A binder at this site has to cover nonpolar side chains on helices and loops while accommodating the polar and charged groups among them. The target is an ANTAR domain-containing protein from Streptomyces, possibly a single domain of it, and the binder is a helical minibinder of 72 residues.

Target sequence: MTAEVLELRLQCAQLRRALDSRAAIDQARGMVMALAPCSCGKAWDVLVDVSQHSNVKLRDVATALVATSEGEPLPTALRRALRLALRRCRPAERA

Starting binder: MSKEEFEELKEVSKMGKRGYKLAKKMNPELIKRLFNAYYGVDLTPEEIEEKFKENEKIIEFFEKKIKELENQ

Backbone model:
Amino acid sequence: MTAEVLELRLQCAQLRRALDSRAAIDQARGMVMALAPCSCGKAWDVLVDVSQHSNVKLRDVATALVATSEGEPLPTALRRALRLALRRCRPAERA
Amino acid sequence: MSKEEFEELKEVSKMGKRGYKLAKKMNPELIKRLFNAYYGVDLTPEEIEEKFKENEKIIEFFEKKIKELENQ
């Protein structure tokens, strides 16, 4: 097996993972839109916020959130980070 | 409306519709806690259902507009 063939196989695996990750991320963005009516871009910002504050990769945050639709509990660290991210998305006009 | 804007509208509509179906399946206690975090108040189950219905109507409106534009 040549080095070129091995590299192509690695690239195909990476592309497949990226495609799977995109589907989960899109589903999670839609779930955030349902919970906090906001633009598609703001839903992305919420997921990124959770990822950064929990030290969990974005696709794993998305996968965990989507899994809650199947009855899985949201891990405590992600649940806390999500609640705080949603509070930060809240309008500040109450003050 | 540009072709790029129309394709983006279709993607957002599809994402929103699927996301609403998934969010409705979440544990009700989790739903309540997340809504309370966003709205800053303790919503009743009836108020939560109203929020879901309002957002669902927005999605249905966009689906209708997309369908109308595709028939032109």

All structures and binding effects here are model predictions, and experiments might show otherwise. Each trial edits the incumbent, the best design so far, and is compared with it.

Trial 1 makes F52I in binder helix 3, where phenylalanine only grazes target A34. Placed in the incumbent, the edit is predicted to be strongly unfavorable to binding. The variant has no reliable bound pose. So slight a contact does not explain this, though the ring may support the binder's own fold.

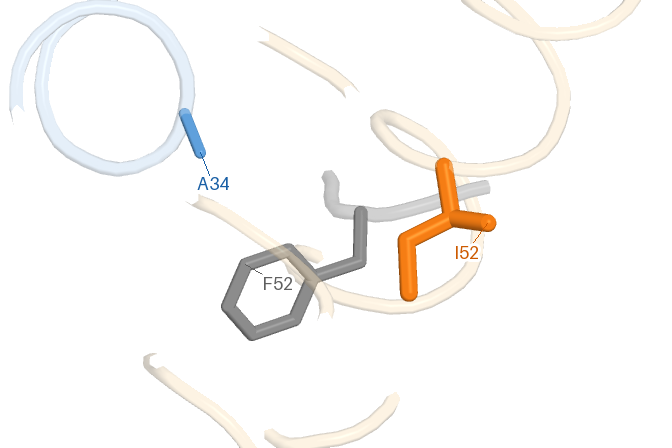
F52I is overlaid on the earlier pose near target A34, with the old side chain gray, the new one orange and target residues blue. Here and below, any dashes link polar atoms that lie close in one sampled model; the description keeps to bonds found in a majority of the models.

Trial 2 makes L34K in helix 2, replacing a leucine that rests against target L35, L82 and L86. For this binder, predicted association is heavily disfavored. No convincing complex emerges, probably because lysine brings a charge into a nonpolar patch.

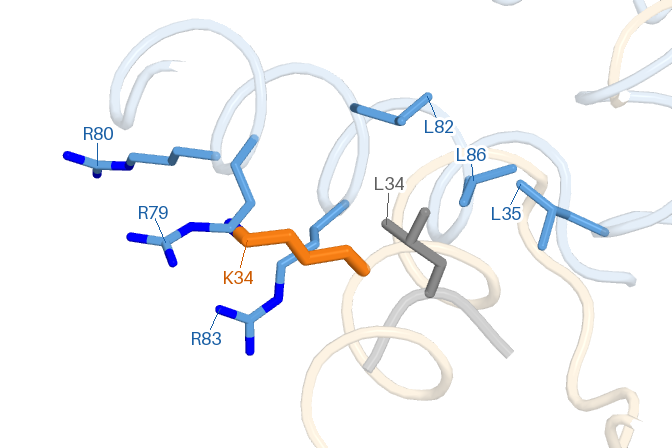
L34K is overlaid on the earlier pose beside target L35, L82 and L86.

Trial 3 makes G40Q at a loop glycine that brushes target R90 and R94. The modelled interface binds about as before. Glutamine only skims target R87 and R90, which suggests a peripheral position, and binder A37 loses its backbone hydrogen bond to R90.

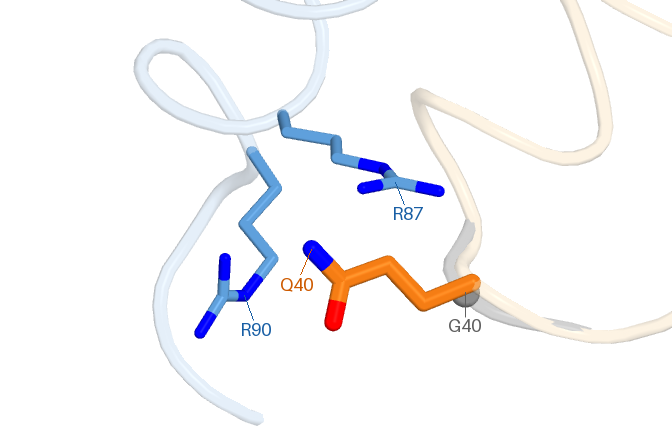
G40Q is shown with target R87 and R90.

Trial 4 makes Y38E in helix 2. The tyrosine lies against target A36, P37, C89 and R90, and its backbone hydrogen-bonds to R90. In the prediction, the edit is very unfavorable to binding. The binder cannot be placed with confidence, likely because a short, charged side chain cannot cover the ring's largely nonpolar footprint.

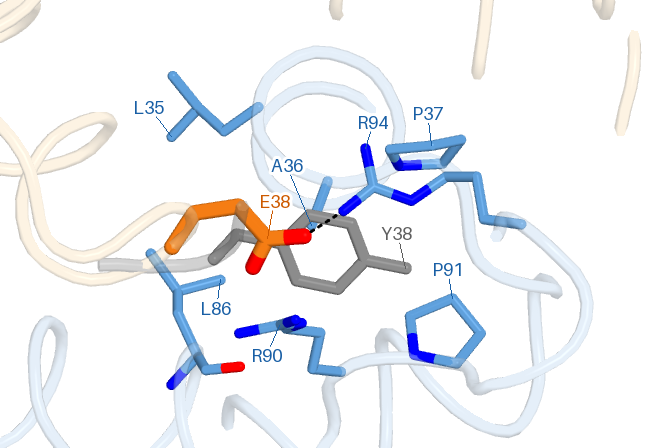
Y38E is shown with target A36, P37 and R90.

Trial 5 makes R33E in helix 2, where arginine sits near the like charge of target R83. With this edit, computed association is favored over the incumbent, and R33E is carried forward. Glutamate forms salt bridges with target R79 and R83, although binder A37 loses its backbone hydrogen bond to target R90. Relief of charge repulsion is a likely reason for the gain.

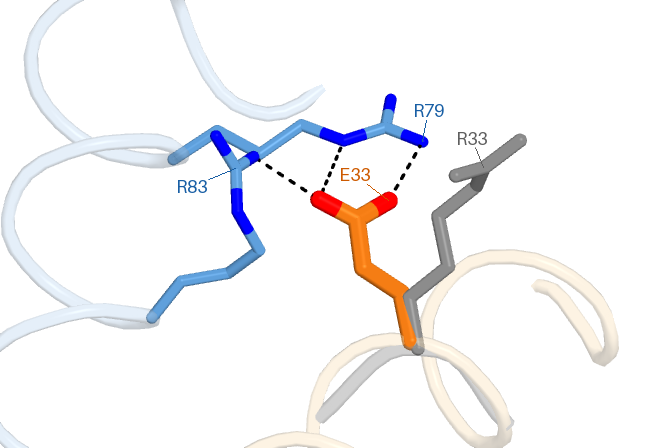
R33E is shown with target R79 and R83.

Trial 6 makes E33T, replacing the glutamate paired with target R79 and R83. The variant is predicted to bind much the same, so E33 stays. Threonine hydrogen-bonds to R79 and leans on R83, while binder E29 picks up a salt bridge to R79. Removing the positive charge at position 33 may therefore matter more than supplying a negative one.

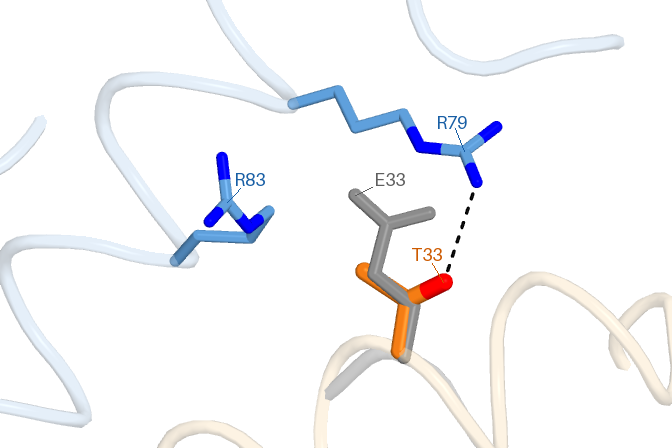
E33T is shown with target R79 and R83.

Trial 7 makes G19V in helix 1, where glycine lightly touches target Q27, G30, M31 and A34. The modelled edit is strongly unfavorable to binding. Valine presses on Q27 and G30, while binder M15 loses target D26 and R29, and binder L22 loses Q27. The added bulk seems to wedge the helices apart.

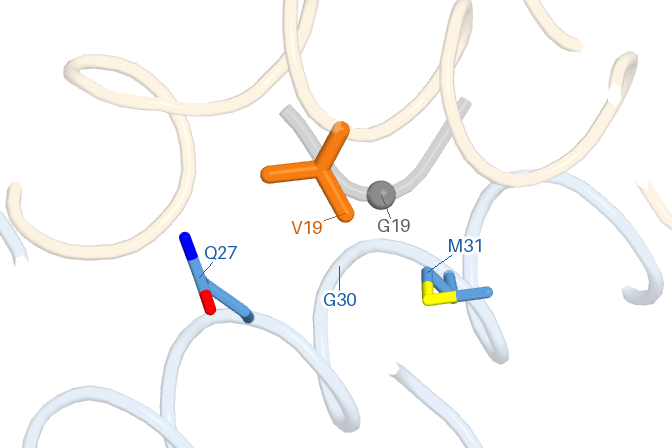
G19V is shown near target Q27, G30 and M31, with the old binder overlaid on the new pose.

Trial 8 makes L30G in helix 2, removing a side chain that meets target T68, L74 and R79. Predicted association is disfavored relative to the incumbent. Glycine keeps no lasting target contact, and new packing of binder Y39 against target P37 apparently fails to compensate. Glycine may also loosen the helix.

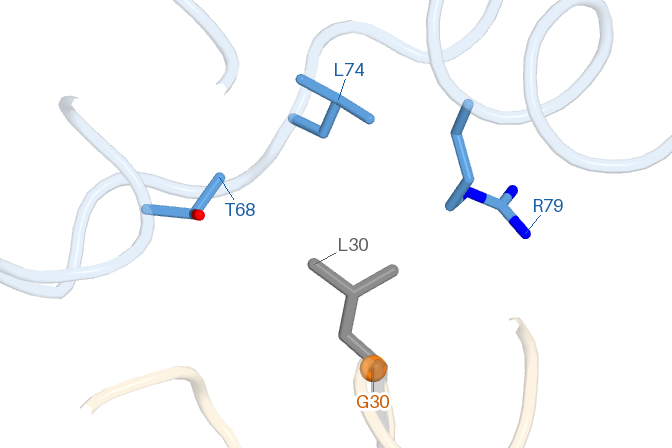
L30G is shown with target T68, L74 and R79.

Trial 9 makes G16L in helix 1, where glycine just reaches target G30 and M33. The interface is predicted to bind better, and this variant becomes the incumbent. Leucine settles against M33, plausibly filling unused space. Elsewhere, binder Y38 gains a hydrogen bond to the backbone of target P37, while binder N55 loses contact with that proline.

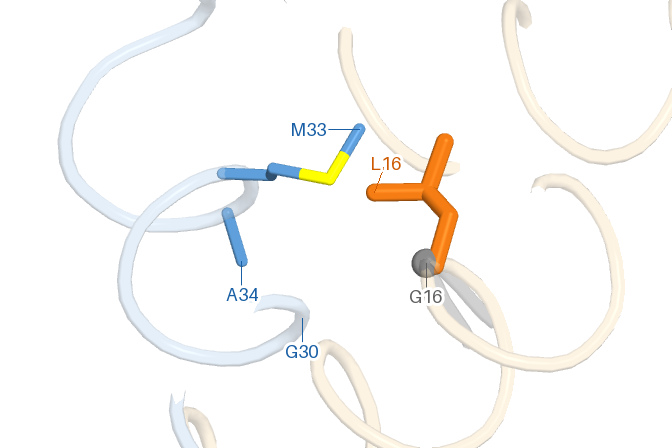
G16L is shown with target G30, M33 and A34.

Trial 10 makes G19M at the glycine facing target Q27, G30, M31 and A34. In the incumbent, this edit is computed to be highly unfavorable to binding. Methionine contacts target D26, Q27 and G30, but binder V12 and M15 both lose target C40, and M15 also loses target R29. Even a flexible side chain appears to displace its neighbors here.

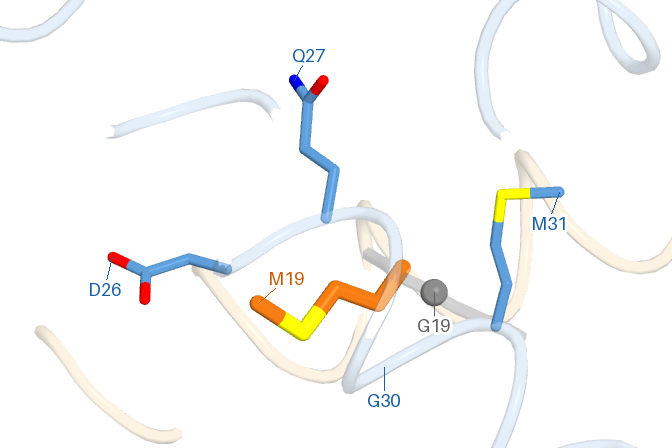
G19M is shown with target D26, Q27, G30 and M31.

Trial 11 makes A37F in helix 2, where alanine sits against target R83. For this binder, modelled association is disfavored. Phenylalanine reaches target R83 and R87 and its backbone hydrogen-bonds to R90, but binder M26 loses target T68. The ring may shift the binder's seating, although the contacts, mostly gains, do not clearly explain the result.

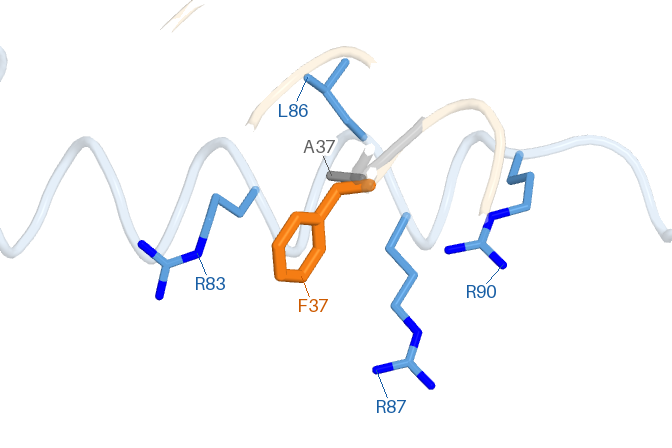
A37F is shown with target R83, L86, R87 and R90.

Trial 12 makes L16H, exchanging the leucine that lies on target M33. The computed interface binds better, and H16 joins E33 in the incumbent. Histidine keeps the M33 contact, and binder N55 now meets target A34. A flat, more polar ring may suit this spot, but the contacts leave the reason open.

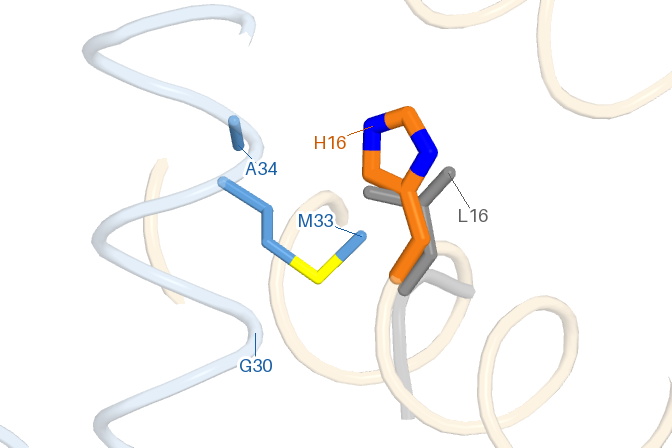
L16H is shown with target G30, M33 and A34.

Trial 13 makes L34V at the leucine lodged against target L35, L82 and L86. The edit seems inconsequential for predicted binding. Valine keeps L35 and L86 but loses L82, and binder F52 gains target L35. A smaller nonpolar side chain appears sufficient.

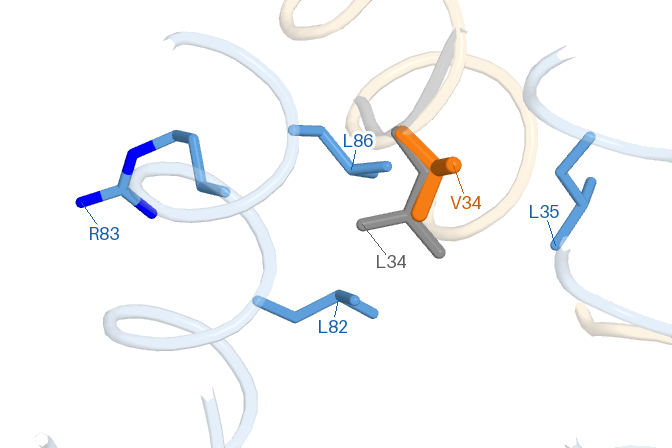
L34V is shown with target L35, L82, R83 and L86.

Trial 14 makes L34Y, again replacing the leucine on target L35, L82 and L86. Expected association is on par with the incumbent. Tyrosine retains these partners, adds target L74, R79 and R83, and hydrogen-bonds to the R79 backbone. The cost of accommodating a larger, more polar group may offset the added contact.

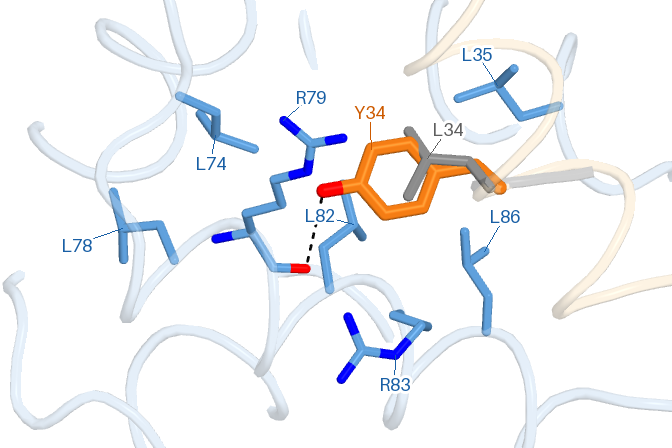
L34Y is shown with target L35, L74, R79, L82, R83 and L86.

Trial 15 makes Y38F. The tyrosine now covers target A36, P37, C89, R90 and P91, with hydrogen bonds to P37 and R90. The modelled interface binds about equally well. Phenylalanine loses those bonds and the P91 contact but keeps the other packing. Together with Y38E, this suggests that the ring matters more than its hydroxyl.

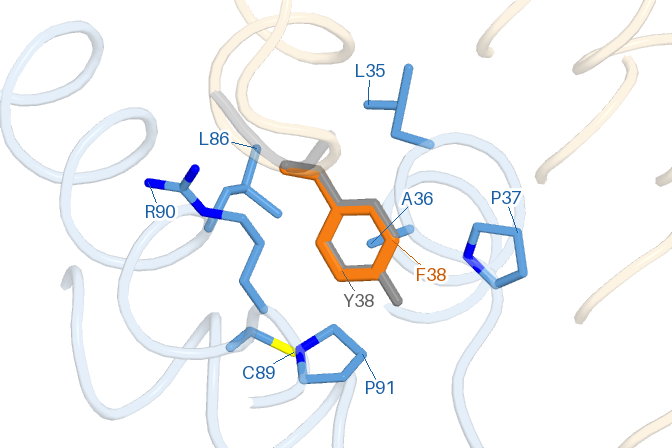
Y38F is shown with target A36, P37, C89, R90 and P91.

Trial 16 makes A23V in helix 1, where alanine has glancing contact with target M31 and A34. The edit is predicted to make little difference to binding. Valine nestles against both and target L35, while binder M26 loses L35, so one contact may simply replace another.

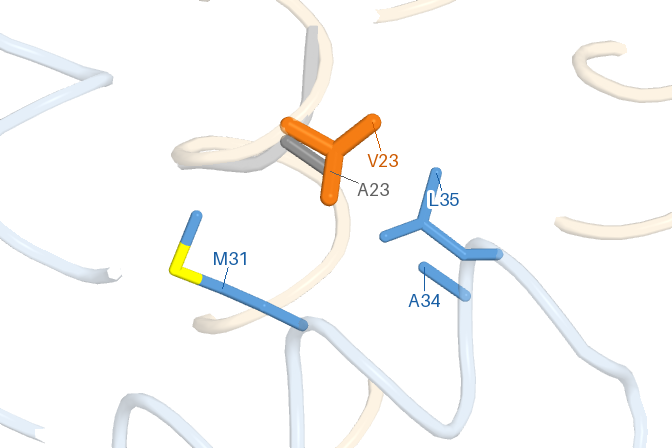
A23V is shown with target M31, A34 and L35.

Trial 17 makes N36Y at a helix 2 asparagine with no persistent target contact. Computed association is level with the incumbent. The new residue hydrogen-bonds to target R90 through its backbone, and binder L34 loses target L35. The ring finds no target partner, probably because it points away from the interface.

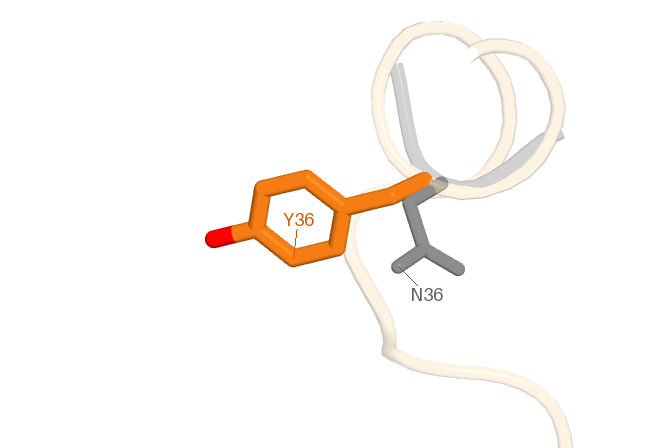
N36Y is shown with no target residue close enough to draw.

Trial 18 makes L22Q in helix 1, where leucine touches target Q27, M31 and S69. The variant is expected to bind about the same. Glutamine hydrogen-bonds to Q27 and still meets M31 and S69, so this partly polar patch seems to accept either chemistry.

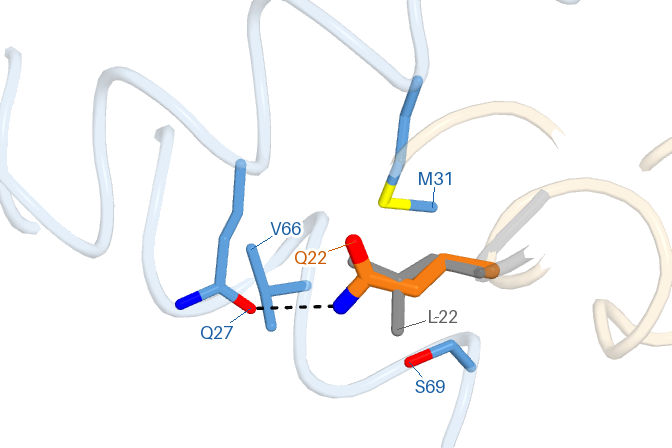
L22Q is shown with target Q27, M31, V66 and S69.

The best design overall carries G16H/R33E relative to the start. It is predicted to bind far better than the starting binder, and its interface is modelled with confidence.

Final binder: MSKEEFEELKEVSKMHKRGYKLAKKMNPELIKELFNAYYGVDLTPEEIEEKFKENEKIIEFFEKKIKELENQ

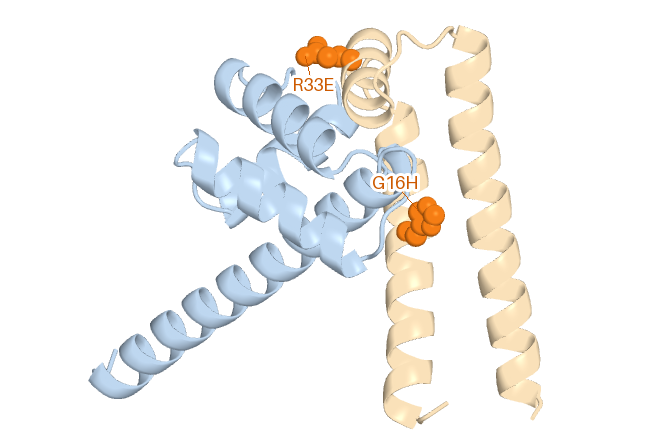
The final complex is shown with the target pale blue, the binder pale orange and the side chains that differ from the start as orange spheres.

The predictions favor a binder whose helix 1 lies close against the target helix bearing G30. That calls for glycine at binder position 19, where valine and methionine are both very costly. Position 16 instead benefits from a side chain that reaches target M33, with histidine ahead of leucine. Position 22 accepts leucine or glutamine, and position 23 alanine or valine. Binder V12, M15, Y20, M26 and F35 also contribute packing, though no trial varies them.

On binder helix 2, the predictions favor leucine over glycine at position 30, an uncharged, largely nonpolar side chain at 34, alanine over phenylalanine at 37, and an aromatic ring at 38. Position 33 does well with glutamate or threonine facing target R79 and R83, and F52 in helix 3 is best retained. The main things to avoid are positive charge beside those target arginines, charge in place of the packing at binder positions 34 and 38, and added bulk where the helices already meet closely.